Notes on a minibinder for glucosamine 6-phosphate N-acetyltransferase

The target is glucosamine 6-phosphate N-acetyltransferase from Eutheria, an enzyme that uses acetyl-CoA to acetylate glucosamine 6-phosphate. The binder is a 68-residue minibinder with four strands and one helix. What follows is likely but unverified: structures and outcomes alike are computed by a model, not measured.

The target sequence is: MKPDETPMFDPSLLKEVDWSQNTATFSPAISPTHPGEGFFKVLGQLTETGVVNAEQFMKSFEHMKKSGDYYVTVVEDVTLGQIVATATLIIEHKFIHSCAKRGRVEDVVVSDECRGKQLGKLLLSTLTLLSKKLNCYKITLECLPQNVGFYKKFGYTVSEENYMCRRFLK
The starting binder sequence is: MIIVLAIVRRGNVAVMTFELDGKRYRLFLERLTDDDDDDDDEVIVYEVDGSSDDVEAVLALAVDAFLD

Here is the predicted structure of the unmutated complex.
């Protein structure tokens, strides 16, 4: 199949079927009462998660749901039943650009055991395509200097603007 | 090489089952939303015909199924 001018794919490749013999899970990987096996372990590779109990997780999850602007991706290793990668897309609503939307990618992490695999590329490509389909005028992220080369492969460029941070420790 | 086996969509969640280097994974894409219209979400299963070296084209199918 070869797209004409804009689409990179032919939607008719999706054939809607009723798989009565397919037992694949249809539950979300994370829900208000279930963070998914390994979710906080993977996030802990990125930064400190602290001690999070079920109530804290549920309240945070419910808060994010109220906005409707959080899109979470999770990759599960089927054999282990564990989450091995995650990334989140946040939609920011702006008054500029005729009340446009901007995508922001946060919390990109792949398990150390999967380092060197293409899961990070899958997550980033998924969120980039999603933000484009949601009509965001751009997608943004912050990264460590050593990761700039990785993001450049996906069409990201280094911004001339600085990221400014003021921490409120304790 | 990625081989996509299926895409399943229910409400604000889509799941793509795929193999990477002979190992099976599920990619979940979920919108966190407080939405009342999904009490009786239908489960829609898409069969993806074939494997592809064009990962971006396959992911576009998953995103389109998710947004549908």
């Amino acid at each position: 199949m070869k797209p004409d001018e804009t689409p990179m794919f032919d939607p008719s490749l999706l054939k809607e079927v009723d798989w009565s013999q397919n037992t694949a899970t249809f539950s979300p990987a994370i829900s208000p009462t279930h963070p998914g096996e390994g979710f906080f372990k993977v996030l802990g590779q990125l930064t400190e998660t602290g001690v999070v109990n079920a109530e804290q997780f549920m309240k945070s999850f419910e808060h994010m749901k109220k906005s409707g602007d959080y899109y979470v991706t999770v990759v599960e290793d089927v054999t282990l039943g564990q989450i091995v990668a995650t990334a989140t897309l946040i939609i920011e609503h702006k008054f500029i650009h005729s009340c446009a939307k901007r995508g922001r990618v946060e919390d990109v992490v792949v398990s150390d055991e999967c380092r060197g695999k293409q899961l990070g590329k899958l997550l980033l490509s998924t969120l980039t395509l999603l933000s484009k389909k949601l009509n965001c005028y751009k997608i943004t992220l912050e990264c460590l200097p050593q990761n700039v080369g990785f993001y450049k492969k996906f069409g990201y460029t280094v911004s001339e603007e600085n990221y400014m941070c003021r921490r409120f420790l304790k | 090489m990625i081989i996509v086996l299926a895409i399943v969509r229910r409400g604000n969640v889509a799941v793509m089952t795929f193999e990477l280097d002979g190992k099976r994974y599920r990619l979940f894409l979920e919108r966190l939303t407080d939405d009342d219209d999904d009490d009786d979400d239908e489960v829609i299963v898409y069969e993806v015909d074939g494997s592809s070296d064009d990962v971006e084209a396959v992911l576009a199918l998953a995103v389109d199924a998710f947004l549908d």

In the starting pose, the binder's third strand runs alongside a target strand, with backbone hydrogen bonds linking binder Arg24, Arg26, Phe28, Glu30 and Leu32 to target Val78, Glu76, Val74, Val72 and Tyr70. Side chains add to this: binder Leu27 rests on target Val75 and Leu122, and binder Leu32 reaches a pocket formed by target Phe61, Met64, Lys65, Tyr70 and Val72. The binder's helix lies against target residues between Leu122 and Lys133, while its fourth strand meets target Leu14, Lys15 and Trp19. This design is the first reference, and each mutant is compared with the reference of the moment.

The first mutant is Y46R, in the fourth strand. Scoring Y46R suggests essentially unchanged predicted binding to the target. Tyr46 rests on the target's Leu14; Arg46 instead forms a salt bridge with the target's Glu16. Perhaps the new charge pairing makes up for the lost nonpolar contact. The reference stays as it is.

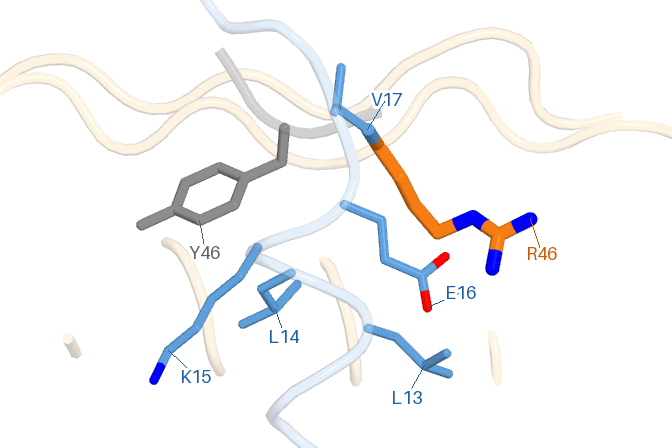
Close-up of Y46R, with the old side chain in gray, the new one in orange, and target residues including Leu14, Lys15 and Glu16 in blue. Only one of the repeated predictions is pictured each time, with dashes for its possible hydrogen bonds; the description keeps to bonds found in a majority of the models.

Next comes L27F, in the middle of the third strand. Honestly, the L27F mutant looks like a large step backward in predicted binding. Leu27 fits against the target's Val75 and Leu122, but with Phe27 the model no longer places the binder with confidence, so there are no new contacts to compare. A likely reason is size: the larger aromatic ring may not fit where leucine does. The reference is unchanged.

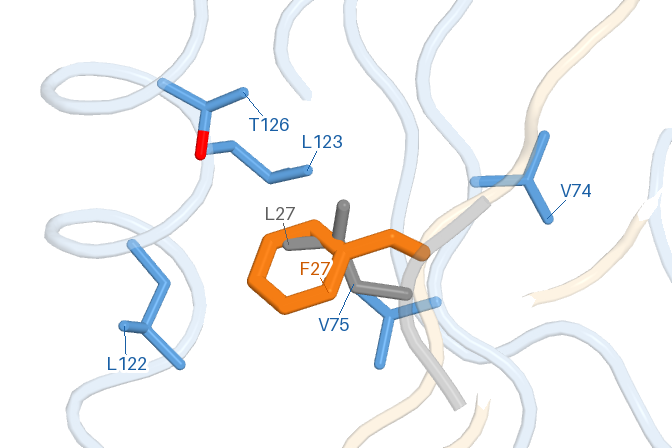
Close-up of L27F, laid onto the earlier design's pose, with target residues Val74, Val75, Leu122, Leu123 and Thr126.

The next mutant, E56R/L59W, changes two helix residues. With E56R/L59W, the predicted association of this binder with the target seems to hold at about the same level. Glu56 only brushes the target's Leu129, and Arg56 only brushes Ser125. Leu59 sits on the target's Leu122 and Ser125, whereas Trp59 contacts Thr126 and hydrogen-bonds to it. That polar contact may offset the nonpolar ones lost, including Leu27 to Val75 and Phe66 to Leu130. The reference remains.

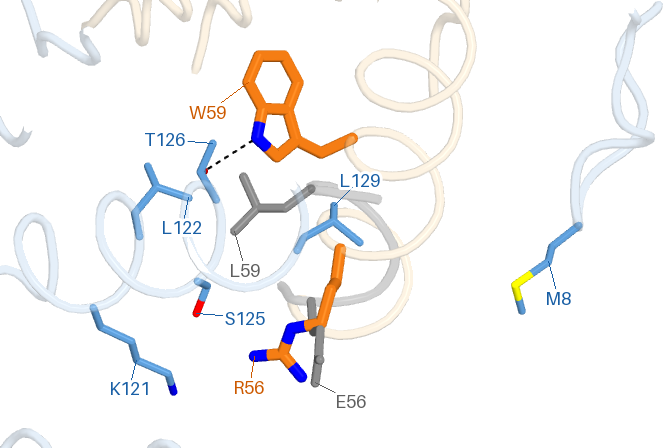
Close-up of E56R/L59W, with target residues including Leu122, Ser125, Thr126 and Leu129.

D64G is a mutation near the end of the helix. Scoring D64G suggests roughly unchanged predicted binding to the target. Asp64 makes a salt bridge with the target's Lys133; Gly64 has no side chain to do so and touches nothing steadily. Phe66 also loses its contact with the target's Leu130. The inference is that this charge pair contributes little. The reference stays put.

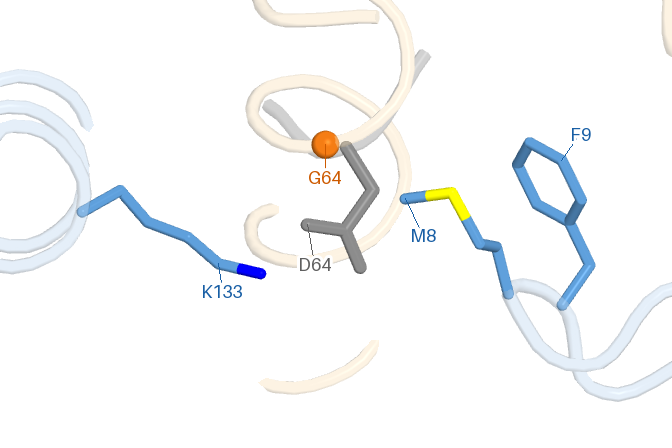
Close-up of D64G, with target residues Met8, Phe9 and Lys133.

R26Y/R31M replaces two arginines in the third strand. Honestly, the R26Y/R31M mutant looks like a large step backward in predicted binding. In the reference, Arg26 pairs with the target's Glu76 through both its backbone and a salt bridge, and the side chain of Arg31 hydrogen-bonds to Tyr71 and to the backbone of Gly68. The mutant has no reliably modelled pose. One possible reason is that Met31 cannot replace the hydrogen bonds of Arg31, but the two mutations are not separated here. The reference is kept.

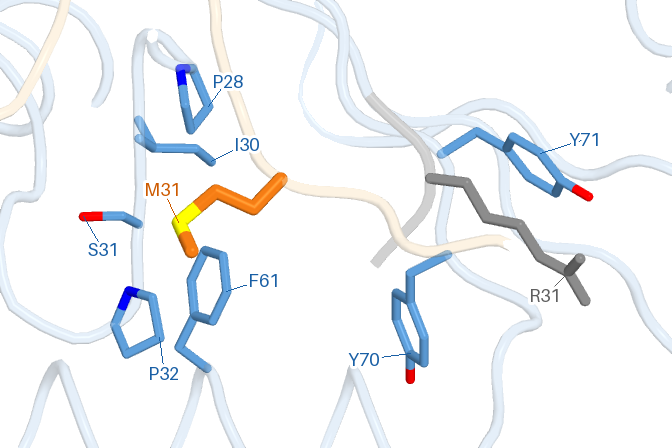
Close-up of R31M, laid onto the earlier design's pose, with target residues including Phe61, Tyr70 and Tyr71.

V43P sits in the loop before the fourth strand. With V43P, the predicted association of this binder with the target seems to improve. Val43 has no lasting contact with the target, while Pro43 rests on the target's Phe26. Elsewhere, Ile7 gains contact with the target's Leu14 and Ala60 with Leu129. Proline's nonpolar ring plausibly suits an aromatic neighbor. V43P is carried forward into the new reference.

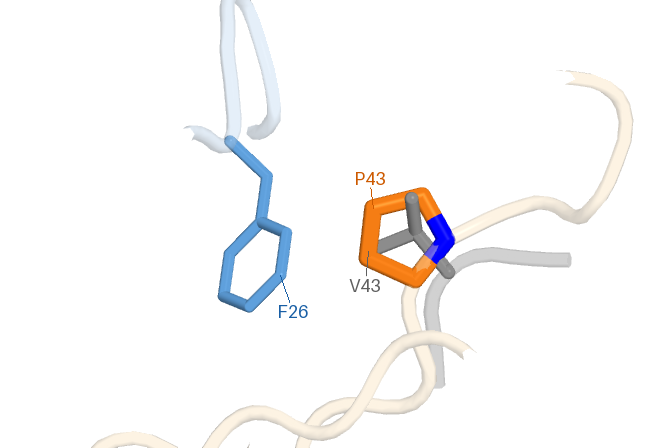
Close-up of V43P, with the target's Phe26.

D64Y/F66Y puts two tyrosines on the helix. Scoring D64Y/F66Y suggests poorer predicted binding to the target. Asp64 gives up its salt bridge with the target's Lys133, and Tyr64 turns to Phe9, Pro11 and Leu14. Tyr66 keeps the target's Tyr71 but loses Leu130, and contacts made by Ile7, Met16 and Phe18 disappear too. Tyrosine's polar hydroxyl may suit the nonpolar Leu130 less well than phenylalanine does, though the pair leaves this unproven. The reference does not change.

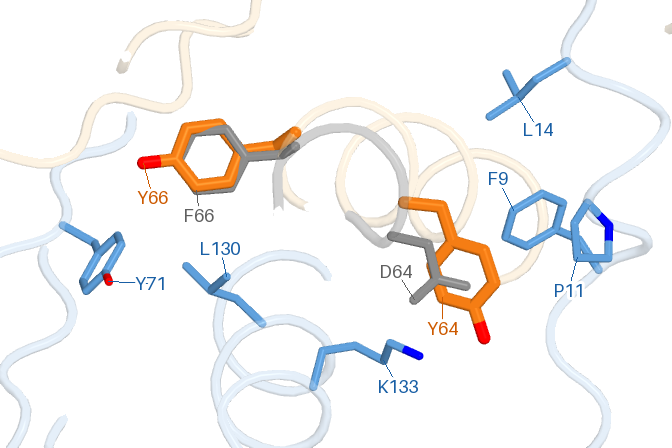
Close-up of D64Y/F66Y, with target residues including Phe9, Pro11, Leu14, Tyr71 and Lys133.

K23R/A60S combines a strand mutation with a helix mutation. Honestly, the K23R/A60S mutant looks like a wash in predicted binding. Lys23 and Arg23 both form a salt bridge with the target's Asp77, as expected of two positively charged side chains. Ala60 touches the target's Phe9 and Leu129; Ser60 keeps Phe9, loses Leu129 and gains a hydrogen bond to Lys133. The reference stands.

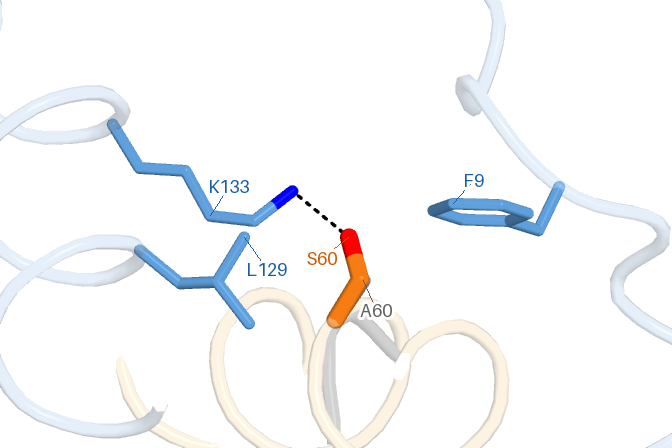
Close-up of A60S, with target residues Phe9, Leu129 and Lys133.

R26E reverses a charge in the third strand. With R26E, the predicted association of this binder with the target seems to hold. Arg26 has a salt bridge with the target's Glu76, while Glu26 places a like charge beside it. Even so, the backbone hydrogen bonding with Glu76 and the contact with Val78 both persist, which may be why the unfavorable charge costs so little. The reference is not updated.

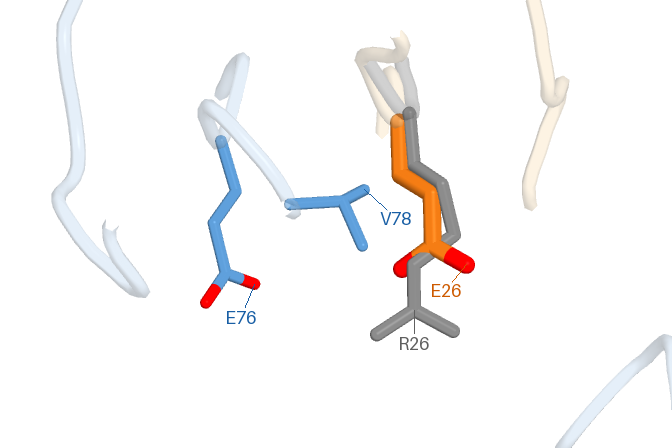
Close-up of R26E, with target residues Glu76 and Val78.

D34E lengthens an acidic side chain in the loop after the third strand. Scoring D34E suggests about the same predicted binding to the target. Asp34 and Glu34 both contact the target's Lys65 and share backbone hydrogen bonding with it. Glu34 also touches Lys66, but lies near the like charge of Glu62. These two effects may cancel. The reference is retained.

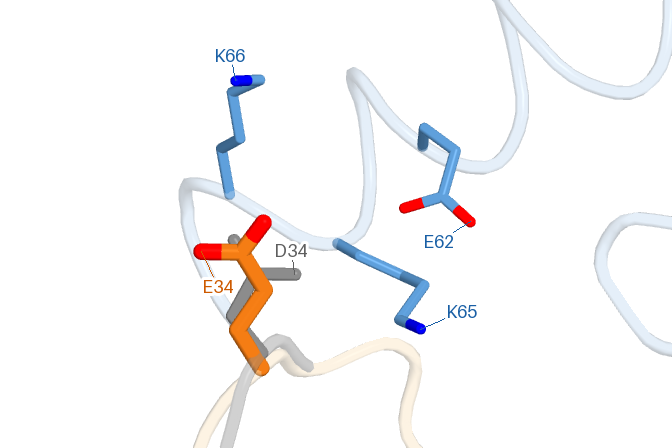
Close-up of D34E, with target residues Glu62, Lys65 and Lys66.

F18M/Y25F changes residues in the second and third strands. Honestly, the F18M/Y25F mutant looks like a wash in predicted binding. Phe18 covers the target's Val75, Leu119 and Leu122, of which Met18 keeps only Leu122. Phe25 keeps the contacts of Tyr25 with Val75, Asp77 and Val84, and adds Leu119. The less polar ring at 25 may partly make up for the loss at 18. The reference carries on unaltered.

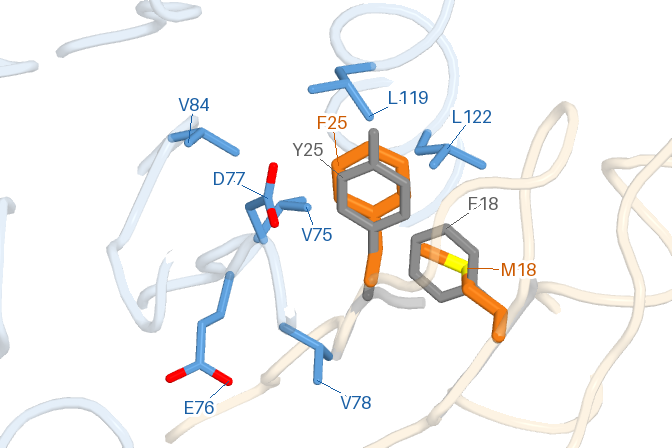
Close-up of F18M/Y25F, with target residues including Val75, Asp77, Val84, Leu119 and Leu122.

F28A/T33V trims a strand residue and alters a loop residue. With F28A/T33V, the predicted association of this binder with the target seems to hold. Phe28 covers the target's Pro28, Ala29, Val74 and Glu76. Ala28 gives up that coverage but keeps the backbone hydrogen bonding with Val74, and its backbone gains a bond to Thr73. Residue 33 barely meets the target's Lys65 and Gly68 either way. The whole pose shifts, and the contacts do not fully explain the result. The reference stays.

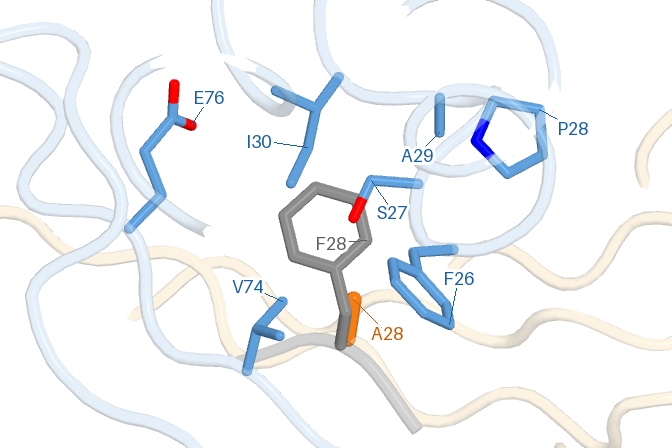
Close-up of F28A, with target residues including Pro28, Ala29, Val74 and Glu76.

R26E/L59A pairs the charge reversal at 26 with a smaller helix residue. Scoring R26E/L59A suggests better predicted binding to the target. Glu26 again keeps its backbone pairing with the target's Glu76 despite the like charge. Leu59 touches the target's Leu122, Ser125 and Leu129; Ala59 touches Ser125 and Thr126. Since R26E alone is about even on this same reference, the gain points to L59A or to the two together, but the contacts do not show why. Both mutations join V43P in the new reference.

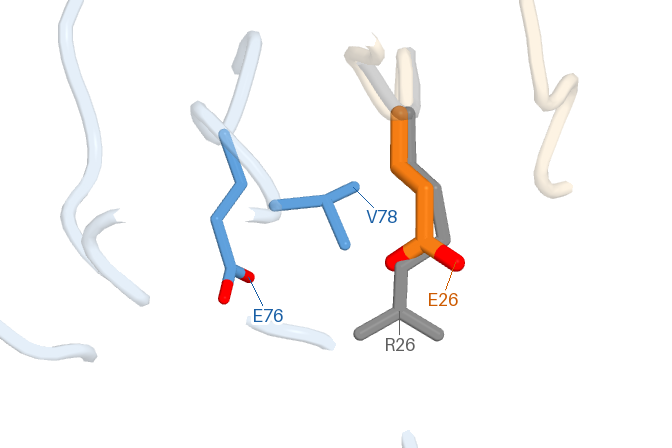
Close-up of R26E, with target residues Glu76 and Val78.

K23R now appears alone. Honestly, the K23R mutant looks like a wash in predicted binding. Arg23 keeps the salt bridge that Lys23 makes with the target's Asp77, and no longer sits close to the like charge of Lys117, while Glu42 loses its contact with Trp19. With the positive charge preserved, little change is unsurprising. The reference holds its place.

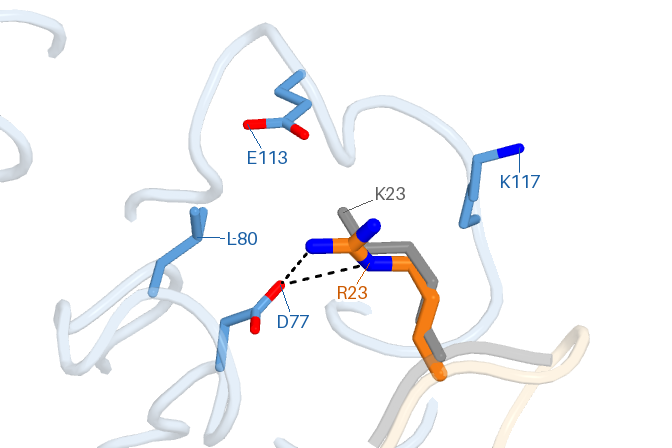
Close-up of K23R, with target residues including Asp77, Glu113 and Lys117.

F28P/L32I alters the third strand and the loop that follows. With F28P/L32I, the predicted association of this binder with the target seems to deteriorate badly. Phe28 bonds through its backbone to the target's Val74 and Thr73, and Leu32 fills the pocket around Phe61, Met64 and Tyr70. The mutant has no trustworthy pose. Proline is a poor fit for a hydrogen-bonded strand, which may be the cause, but L32I is not tested separately. The reference is untouched.

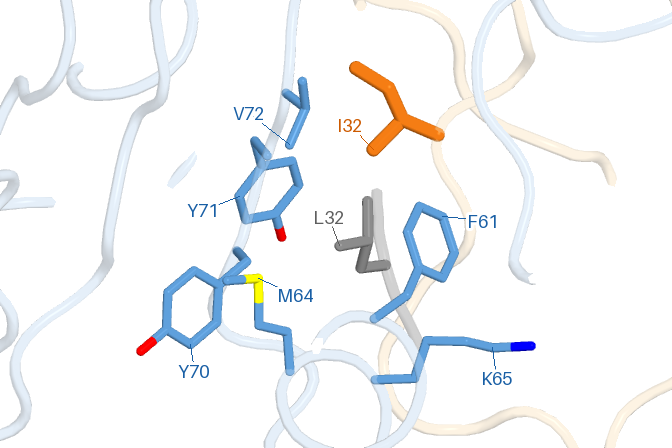
Close-up of L32I, laid onto the earlier design's pose, with target residues including Phe61, Met64, Tyr70 and Val72.

E26L/V63W joins a strand mutation to a helix mutation. Scoring E26L/V63W suggests poorer predicted binding to the target. Leu26 removes the like charge near the target's Glu76 and keeps the backbone pairing. Trp63 hydrogen-bonds to Thr126 but loses the Leu129 and Leu130 contacts of Val63. Glu30 gains hydrogen bonds to the backbone of Ala29 and Ile30, while Tyr25, Leu27 and Phe28 each lose a contact. The lost nonpolar contacts may outweigh the gains, though neither mutation is isolated. The reference is unchanged.

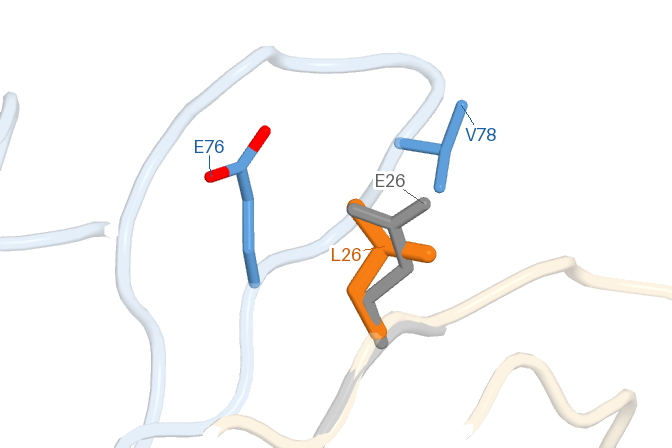
Close-up of E26L, with target residues Glu76 and Val78.

The best design overall is therefore the one carrying V43P, R26E and L59A, and its predicted binding is far better than that of the starting design.

The final binder sequence is: MIIVLAIVRRGNVAVMTFELDGKRYELFLERLTDDDDDDDDEPIVYEVDGSSDDVEAVAALAVDAFLD

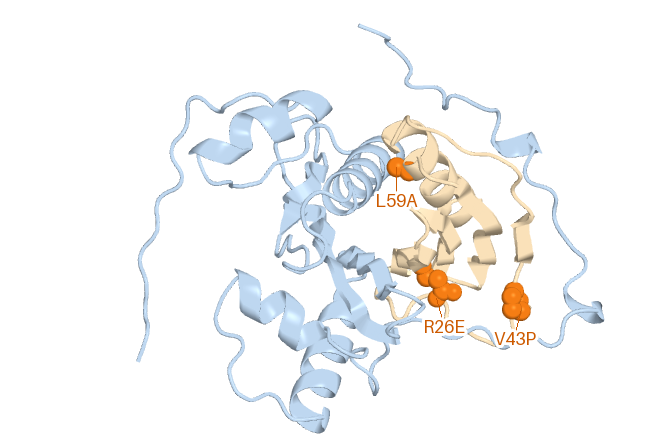
The whole final complex, with the target in pale blue, the binder in pale orange, and the side chains that differ from the start as orange spheres.

What does this target want from a binder? The predictions favor a third strand that keeps its backbone pairing with target residues Tyr70 to Val78. Within it, position 27 wants leucine, not the larger phenylalanine. Position 28 tolerates alanine, at least alongside T33V, but proline there is a risk. Position 23 wants a positive charge near Asp77, and lysine and arginine serve equally. Position 26 accepts either charge, so its salt bridge is not essential. Arg31 and Leu32 are best left alone, although each was changed only together with another residue.

On the helix, the predictions favor a small alanine at 59, with the caution that it was tested only with R26E. Nonpolar side chains at 63 and 66 suit the leucines around Leu130, and bulkier or more polar replacements look doubtful. The salt bridge from Asp64 is dispensable. In the loop, proline at 43 is favored, although its contact with Phe26 is not a steady feature of the final model, so the reason remains open. Above all, avoid disrupting the paired strand, and do not assume that an added contact or charge pair will bring a gain.